# Reshaping a nanobody against ThiS

The target is the thiamine biosynthesis protein ThiS from Desulfitibacter.

Target sequence: MLKIKLSLSGSLRHIYEDKQSEIVIEVQNPTTVRKLLCSIGINPIVVARVFVNGKCESKDYLIATDEEIVLLGPLAGG

Starting nanobody, numbered sequentially along the chain: EVKLVESGGGLVQPGGSLRLSCAASGSGANLELMGWYRQTPGKQRDLVADILYDGDPLYGDSVKGRFTISRDNTKNTVYLQMNSLKPEDTAVYYCYGLSHNYDDYWGQGTQVTVSS

Predicted complex (target, then binder):
């Protein structure tokens, strides 16, 4: 069981206004950032940068341990 | 607290060039990511380009090949060289910064107008 903490940047909060800015997700098996986003209703195309424990990674990064992930979108509302 | 100040906007003819600068100051000005978004009336701000502290850039599809982003970490300043400008590049360009604590910061914006 993996515990993943996702943090949405301000721009992504605007797009997904019904979601909390920090989301804790439990998965049973390793998963990519891309698959995780799809599973919680976030379209991967609206994510520009992914930070895993402070390091910028691709959306194909395999999450295999408990991680903190910060998402930055290509669209921002003022 | 970080403050971002943009400069370099203005009026230019199609095919022309402009260079934008944005200086970060204050506590935490060594930002993890700096960049620009742009906005036209009635639309959300679109990512133009960003660059990580280590110099790794990312470009929006519509500017790739025409715009170049760079940063000078000794001055906490990011630059956007805009070449081959088109009327559709007309927008307010906002400097953006992301701290190591994932706080985001915005500049006041600078108008870029591409018109004959």

Every complex described here is a computer model, and every binding outcome is a prediction drawn from those models, not a measurement.

## CDR2 and the target's R49

The first mutant is D50L, in the nanobody's CDR2, where D50 forms a salt bridge with the target's R49. Predicted binding is reduced, and the starting design remains the template. The mutant finds no reliable docking position. Leucine is close to aspartate in size but uncharged, so the likely cost is the lost pairing with the arginine.

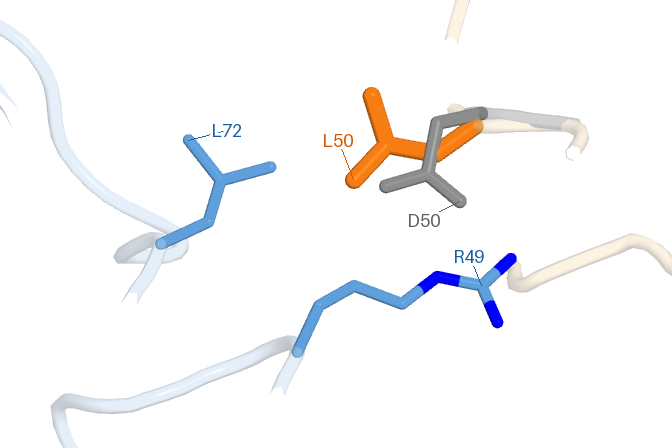
D50L overlaid on the template's pose near R49 and L72, with the old side chain in gray, the new one in orange and target residues in blue. In every panel, a dashed line is a polar contact in that particular model; the description keeps to bonds found in a majority of the models.

## CDR3 beside the target's S9 and G10

D104E lengthens an acidic CDR3 side chain that only grazes the target's G10. This mutant comes out ahead in the prediction and becomes the template. E104 lies near S9, G10 and L72, though all of these contacts are faint. The extra carbon may bring the carboxylate closer to polar groups where the target's strand turns into a loop.

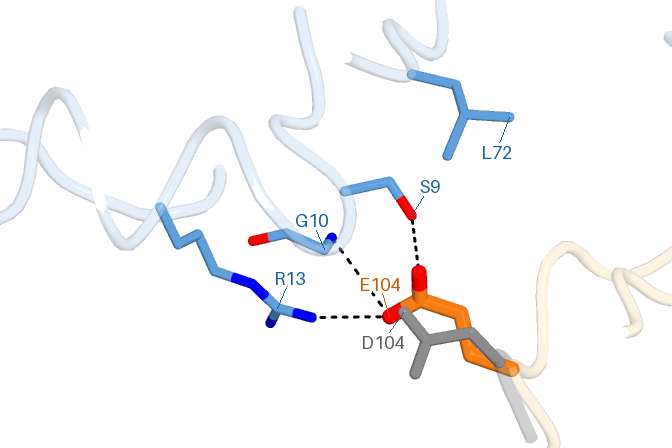
D104E with target residues S9, G10, R13 and L72.

E104R reverses the charge of that glutamate, with its light touch on the target's S9, G10 and L72. The swap is predicted to be very harmful, so E104 stays. No dependable complex emerges. Arginine may be too long for the space, or its positive charge may be unwelcome near the target's R13.

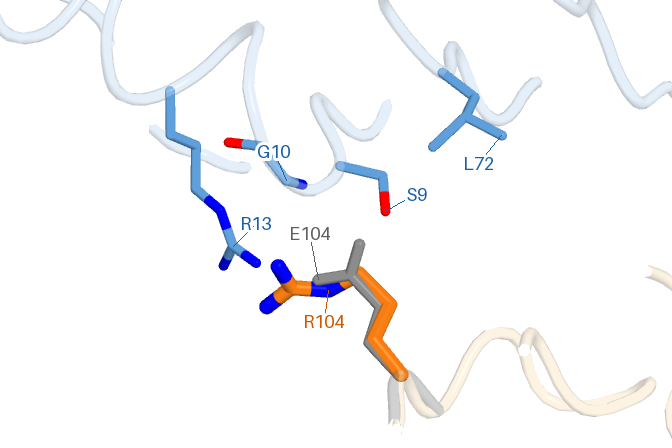
E104R overlaid on the template's pose beside target residues S9, G10, R13 and L72.

## Leucines around the target's R49 and F51

In CDR2, L52 rests against R49 and F51 on one target strand and C56 in the following loop. The mutant L52Y scores far below the template and is dropped. Its placement on the target is uncertain, perhaps because a rigid ring is too bulky for the space that leucine fills.

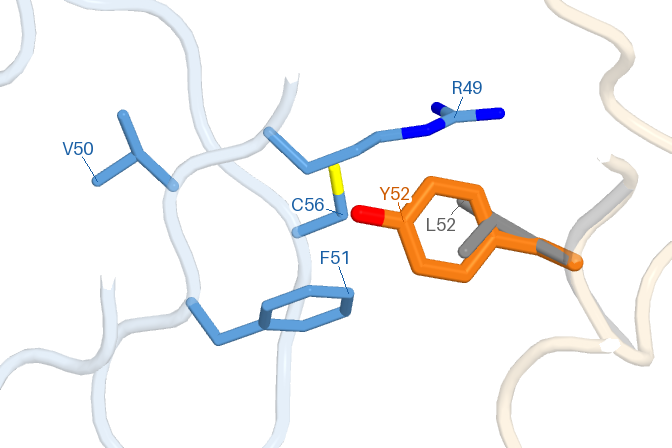
L52Y overlaid on the template's pose among target residues R49, V50, F51 and C56.

L58I moves the branch point of another CDR2 leucine, which lies against the target's A48 and R49. Predicted binding improves, and I58 joins the template. The isoleucine leans on R49, while contacts shift elsewhere. The nanobody's L33 gains F51, its L47 gains L75 and its D46 gains A76. Meanwhile, framework Y37 loses L75 and A76, and R45 gives up a backbone hydrogen bond to A76. The benefit may come from this resettling along the target's C-terminal tail more than from position 58 itself.

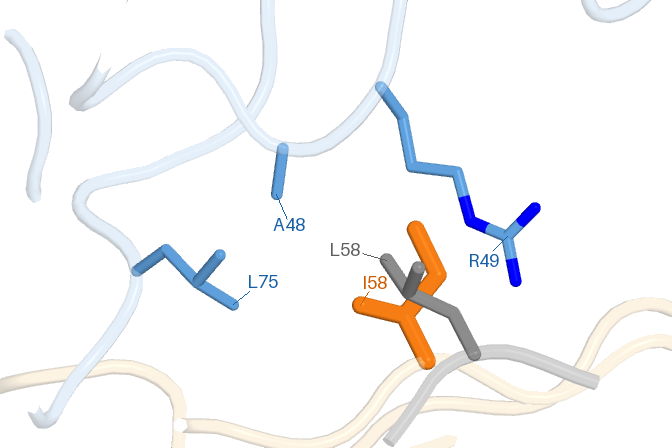
L58I with target residues A48, R49 and L75.

Over in CDR1, L33 now sits against the target's R49, F51 and L72, and L33F puts a ring in its place. The mutant falls far behind in the prediction, leaving the template as it is. It has no trustworthy binding mode. With target side chains so close around it, position 33 probably lacks room for phenylalanine.

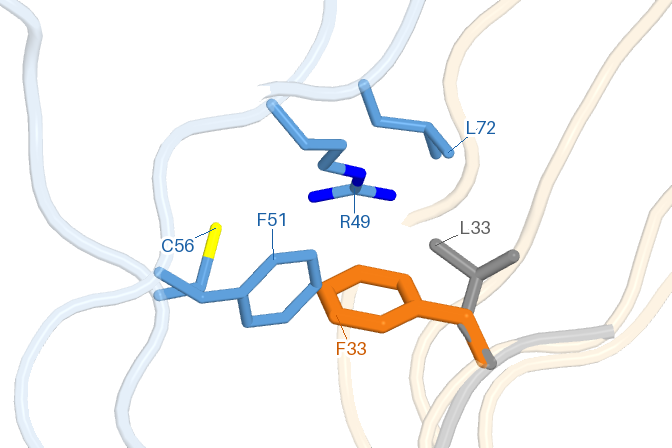
L33F overlaid on the template's pose near target residues R49, F51, C56 and L72.

L52F returns to the CDR2 leucine that touches the target's R49, F51 and C56. Predicted binding is sharply reduced, and L52 is kept. Again the complex is poorly defined. Phenylalanine lacks tyrosine's hydroxyl, so the trouble the two share is probably the ring.

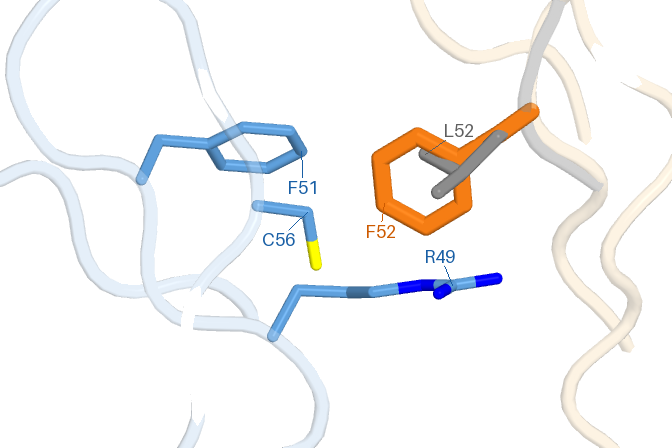
L52F overlaid on the template's pose beside target residues R49, F51 and C56.

## CDR3 over the target's F51 and L72

L98M replaces a CDR3 leucine that presses on the target's F51. The swap is predicted to be helpful and is carried forward. M98 touches the same ring, so no new partner accounts for the gain. Methionine's flexible, unbranched chain may simply fit the aromatic surface more closely.

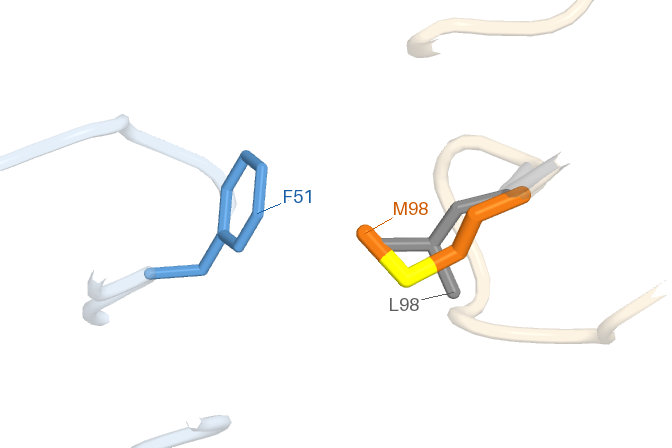
L98M with the target's F51.

Nearby, the nanobody's Y96 covers the target's G10 and L72 and makes a hydrogen bond to the backbone of G10. Y96L scores well below the template, which keeps its tyrosine. L96 still meets L72 but loses G10 entirely, and a new hydrogen bond from the nanobody's E104 to S9 does not compensate. Leucine has neither the reach nor the hydroxyl of tyrosine, and either could matter.

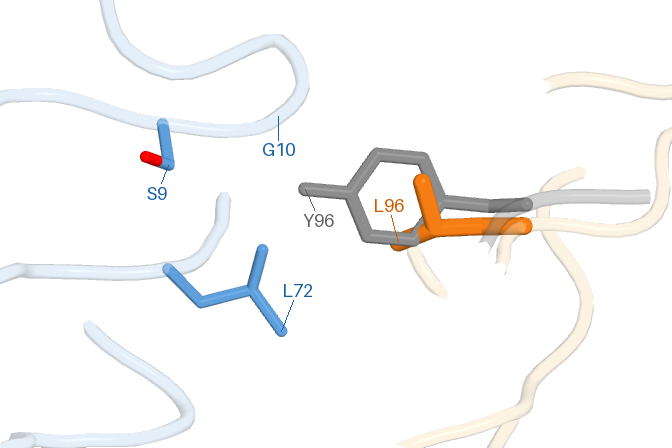
Y96L with target residues S9, G10 and L72.

## Position 52 and the target's R49, F51 and C56

L52D puts a negative charge where the nanobody's leucine contacts R49, F51 and C56. The mutant comes out behind in the prediction and is set aside. D52 forms a salt bridge with R49 and still touches C56, but it loses F51 and the binder shifts. The nanobody's E32 picks up F51, K55 and the backbone of C56, while L33 loses L72 and Y37 loses its hold on G73. The new ion pair apparently cannot repay the lost packing and the displacement.

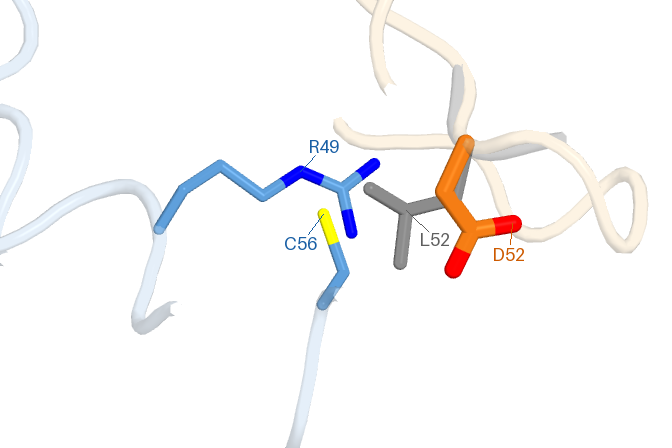
L52D with target residues R49 and C56, the earlier binder overlaid on the new pose.

L52I exchanges the same leucine, with the same target neighbors, for its isomer. Predicted binding is essentially unchanged, and the template retains L52. Isoleucine only brushes R49, F51 and C56, which suggests that a nonpolar side chain of about this size is enough even when it fits more loosely.

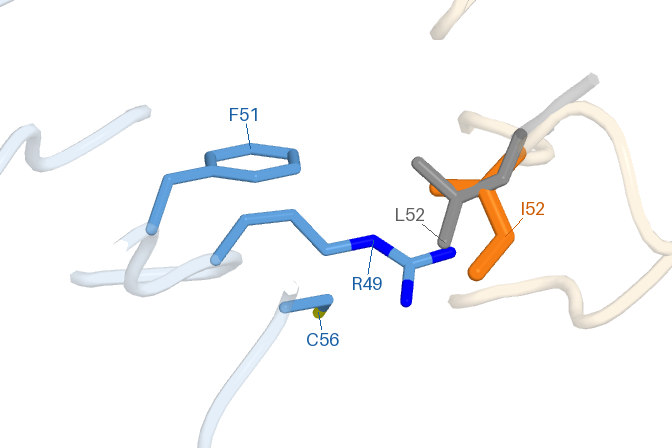
L52I with target residues R49, F51 and C56.

## CDR3 at the target's F51

M98I brings a side chain that branches next to the backbone into the spot where the nanobody's methionine meets F51. Predicted binding drops steeply, so M98 stays. I98 contacts the target's L72 instead of F51. Leucine and methionine both reach F51 and both fare better, so that contact seems to be the main job of position 98.

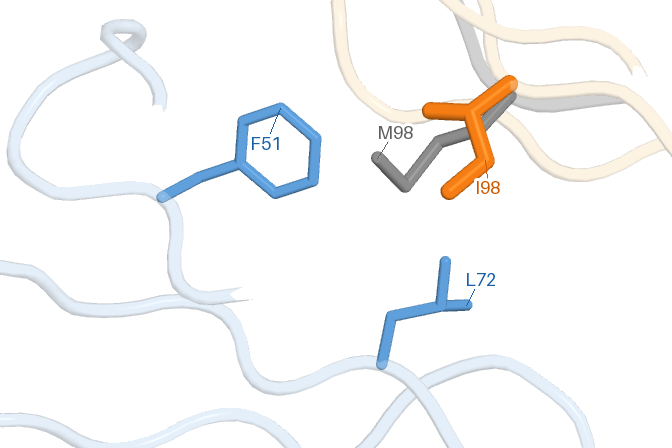
M98I with target residues F51 and L72.

## CDR2 along the target's R49 strand

The nanobody's I51 makes only glancing contact with the target's R49. I51Y is predicted to be strongly harmful and is not adopted. The mutant cannot be placed with confidence, and so faint an original contact does little to explain why. This position often points into a nanobody's core, so tyrosine might distort CDR2 from within.

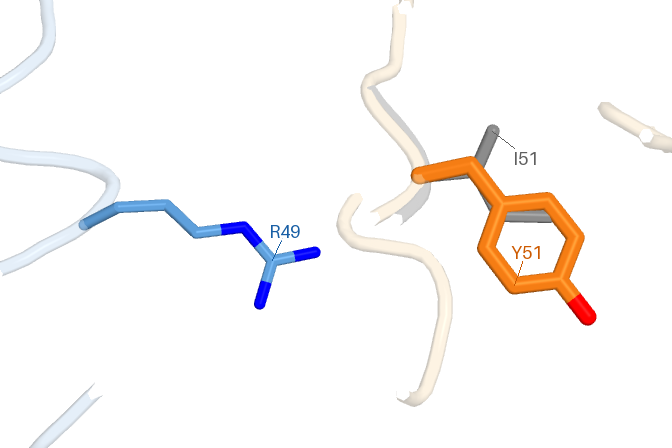
I51Y overlaid on the template's pose near the target's R49.

L52F comes up again, now on a template containing M98, with L52 still against the target's R49, F51 and C56. It scores far below the template, which is left unchanged. As before, no convincing complex forms, so the change in CDR3 has evidently not made room for a ring.

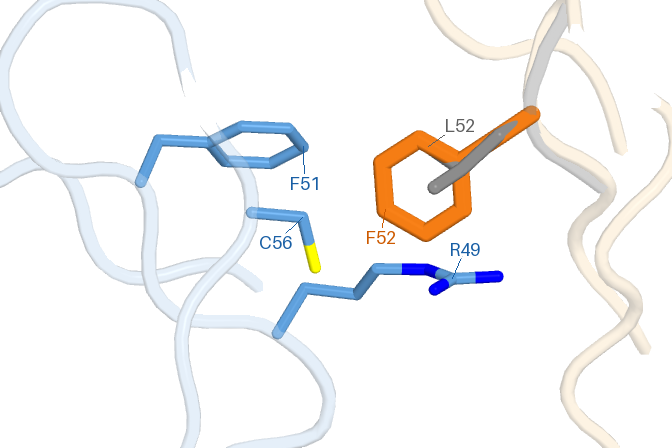
L52F overlaid on the M98 template's pose with target residues R49, F51 and C56.

I58L restores the original leucine where the nanobody's isoleucine now touches both A48 and R49. The reversion lands far behind in the prediction, and I58 is retained. L58 touches the same target residues, so the visible differences lie elsewhere. The nanobody's Y37 and R45 regain A76, while L33 loses F51, D46 loses A76 and Y37 packs less against G73. This largely undoes the earlier rearrangement, supporting the idea that position 58 influences how the whole binder sits.

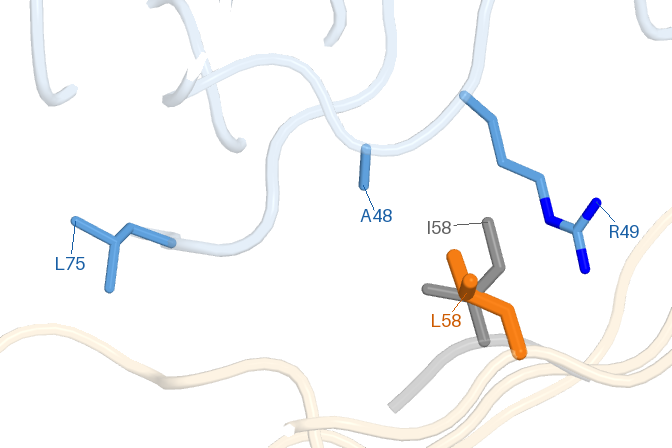
I58L with target residues A48, R49 and L75.

L52W places the largest aromatic side chain where the nanobody's leucine meets R49, F51 and C56. Predicted binding is greatly reduced, and the leucine stays. The mutant has no well-defined position on the target, consistent with the crowding inferred for tyrosine and phenylalanine.

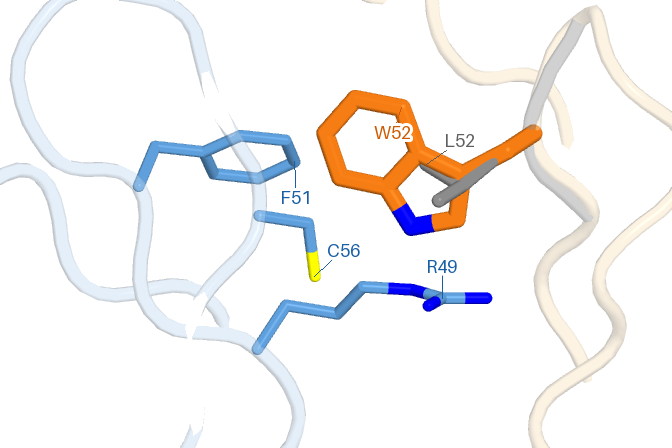
L52W overlaid on the template's pose among target residues R49, F51 and C56.

## The whole interface

The best design carries D104E + L58I + L98M. Its predicted binding is far better than that of the starting nanobody, although the modeled interface is only moderately certain.

Final sequence: EVKLVESGGGLVQPGGSLRLSCAASGSGANLELMGWYRQTPGKQRDLVADILYDGDPIYGDSVKGRFTISRDNTKNTVYLQMNSLKPEDTAVYYCYGMSHNYDEYWGQGTQVTVSS

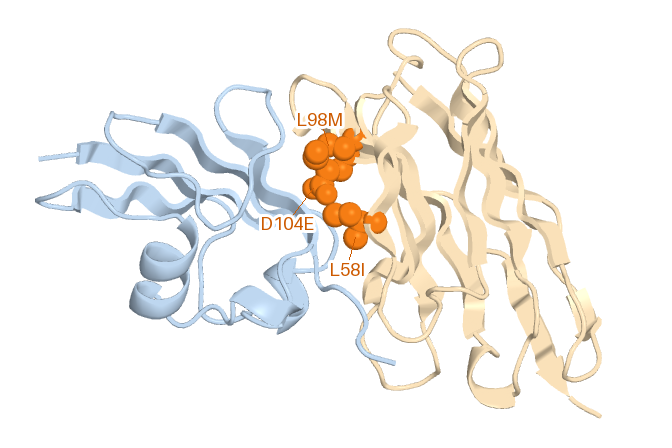
The final complex, with the target in pale blue, the nanobody in pale orange and the side chains that differ from the start as orange spheres.

The predictions favor a binder that surrounds the target's R49 and F51 with acidic and medium-sized nonpolar side chains. The nanobody's D50 and D56 form salt bridges with R49, while L33 and L52 lie across both R49 and F51. Position 52 also accepts isoleucine, position 58 prefers isoleucine to leucine, and position 98 does best with methionine against F51.

Around the target's S9, G10 and L72, the models favor tyrosine at binder position 96 and glutamate at 104, both of which hydrogen-bond to the backbone of G10 in the final complex. The nanobody's Y102 covers F51 and V70, and framework residues Y37, D46 and L47 hold the target's tail from G73 to A76. Those residues, like D56, were never swapped, so their roles rest on modeled contacts alone.

The predictions argue against aromatic rings at binder positions 33, 51 and 52, aspartate at 52 and arginine at 104. They also disfavor leucine in place of D50 or Y96, and isoleucine at 98, where it loses touch with the target's F51.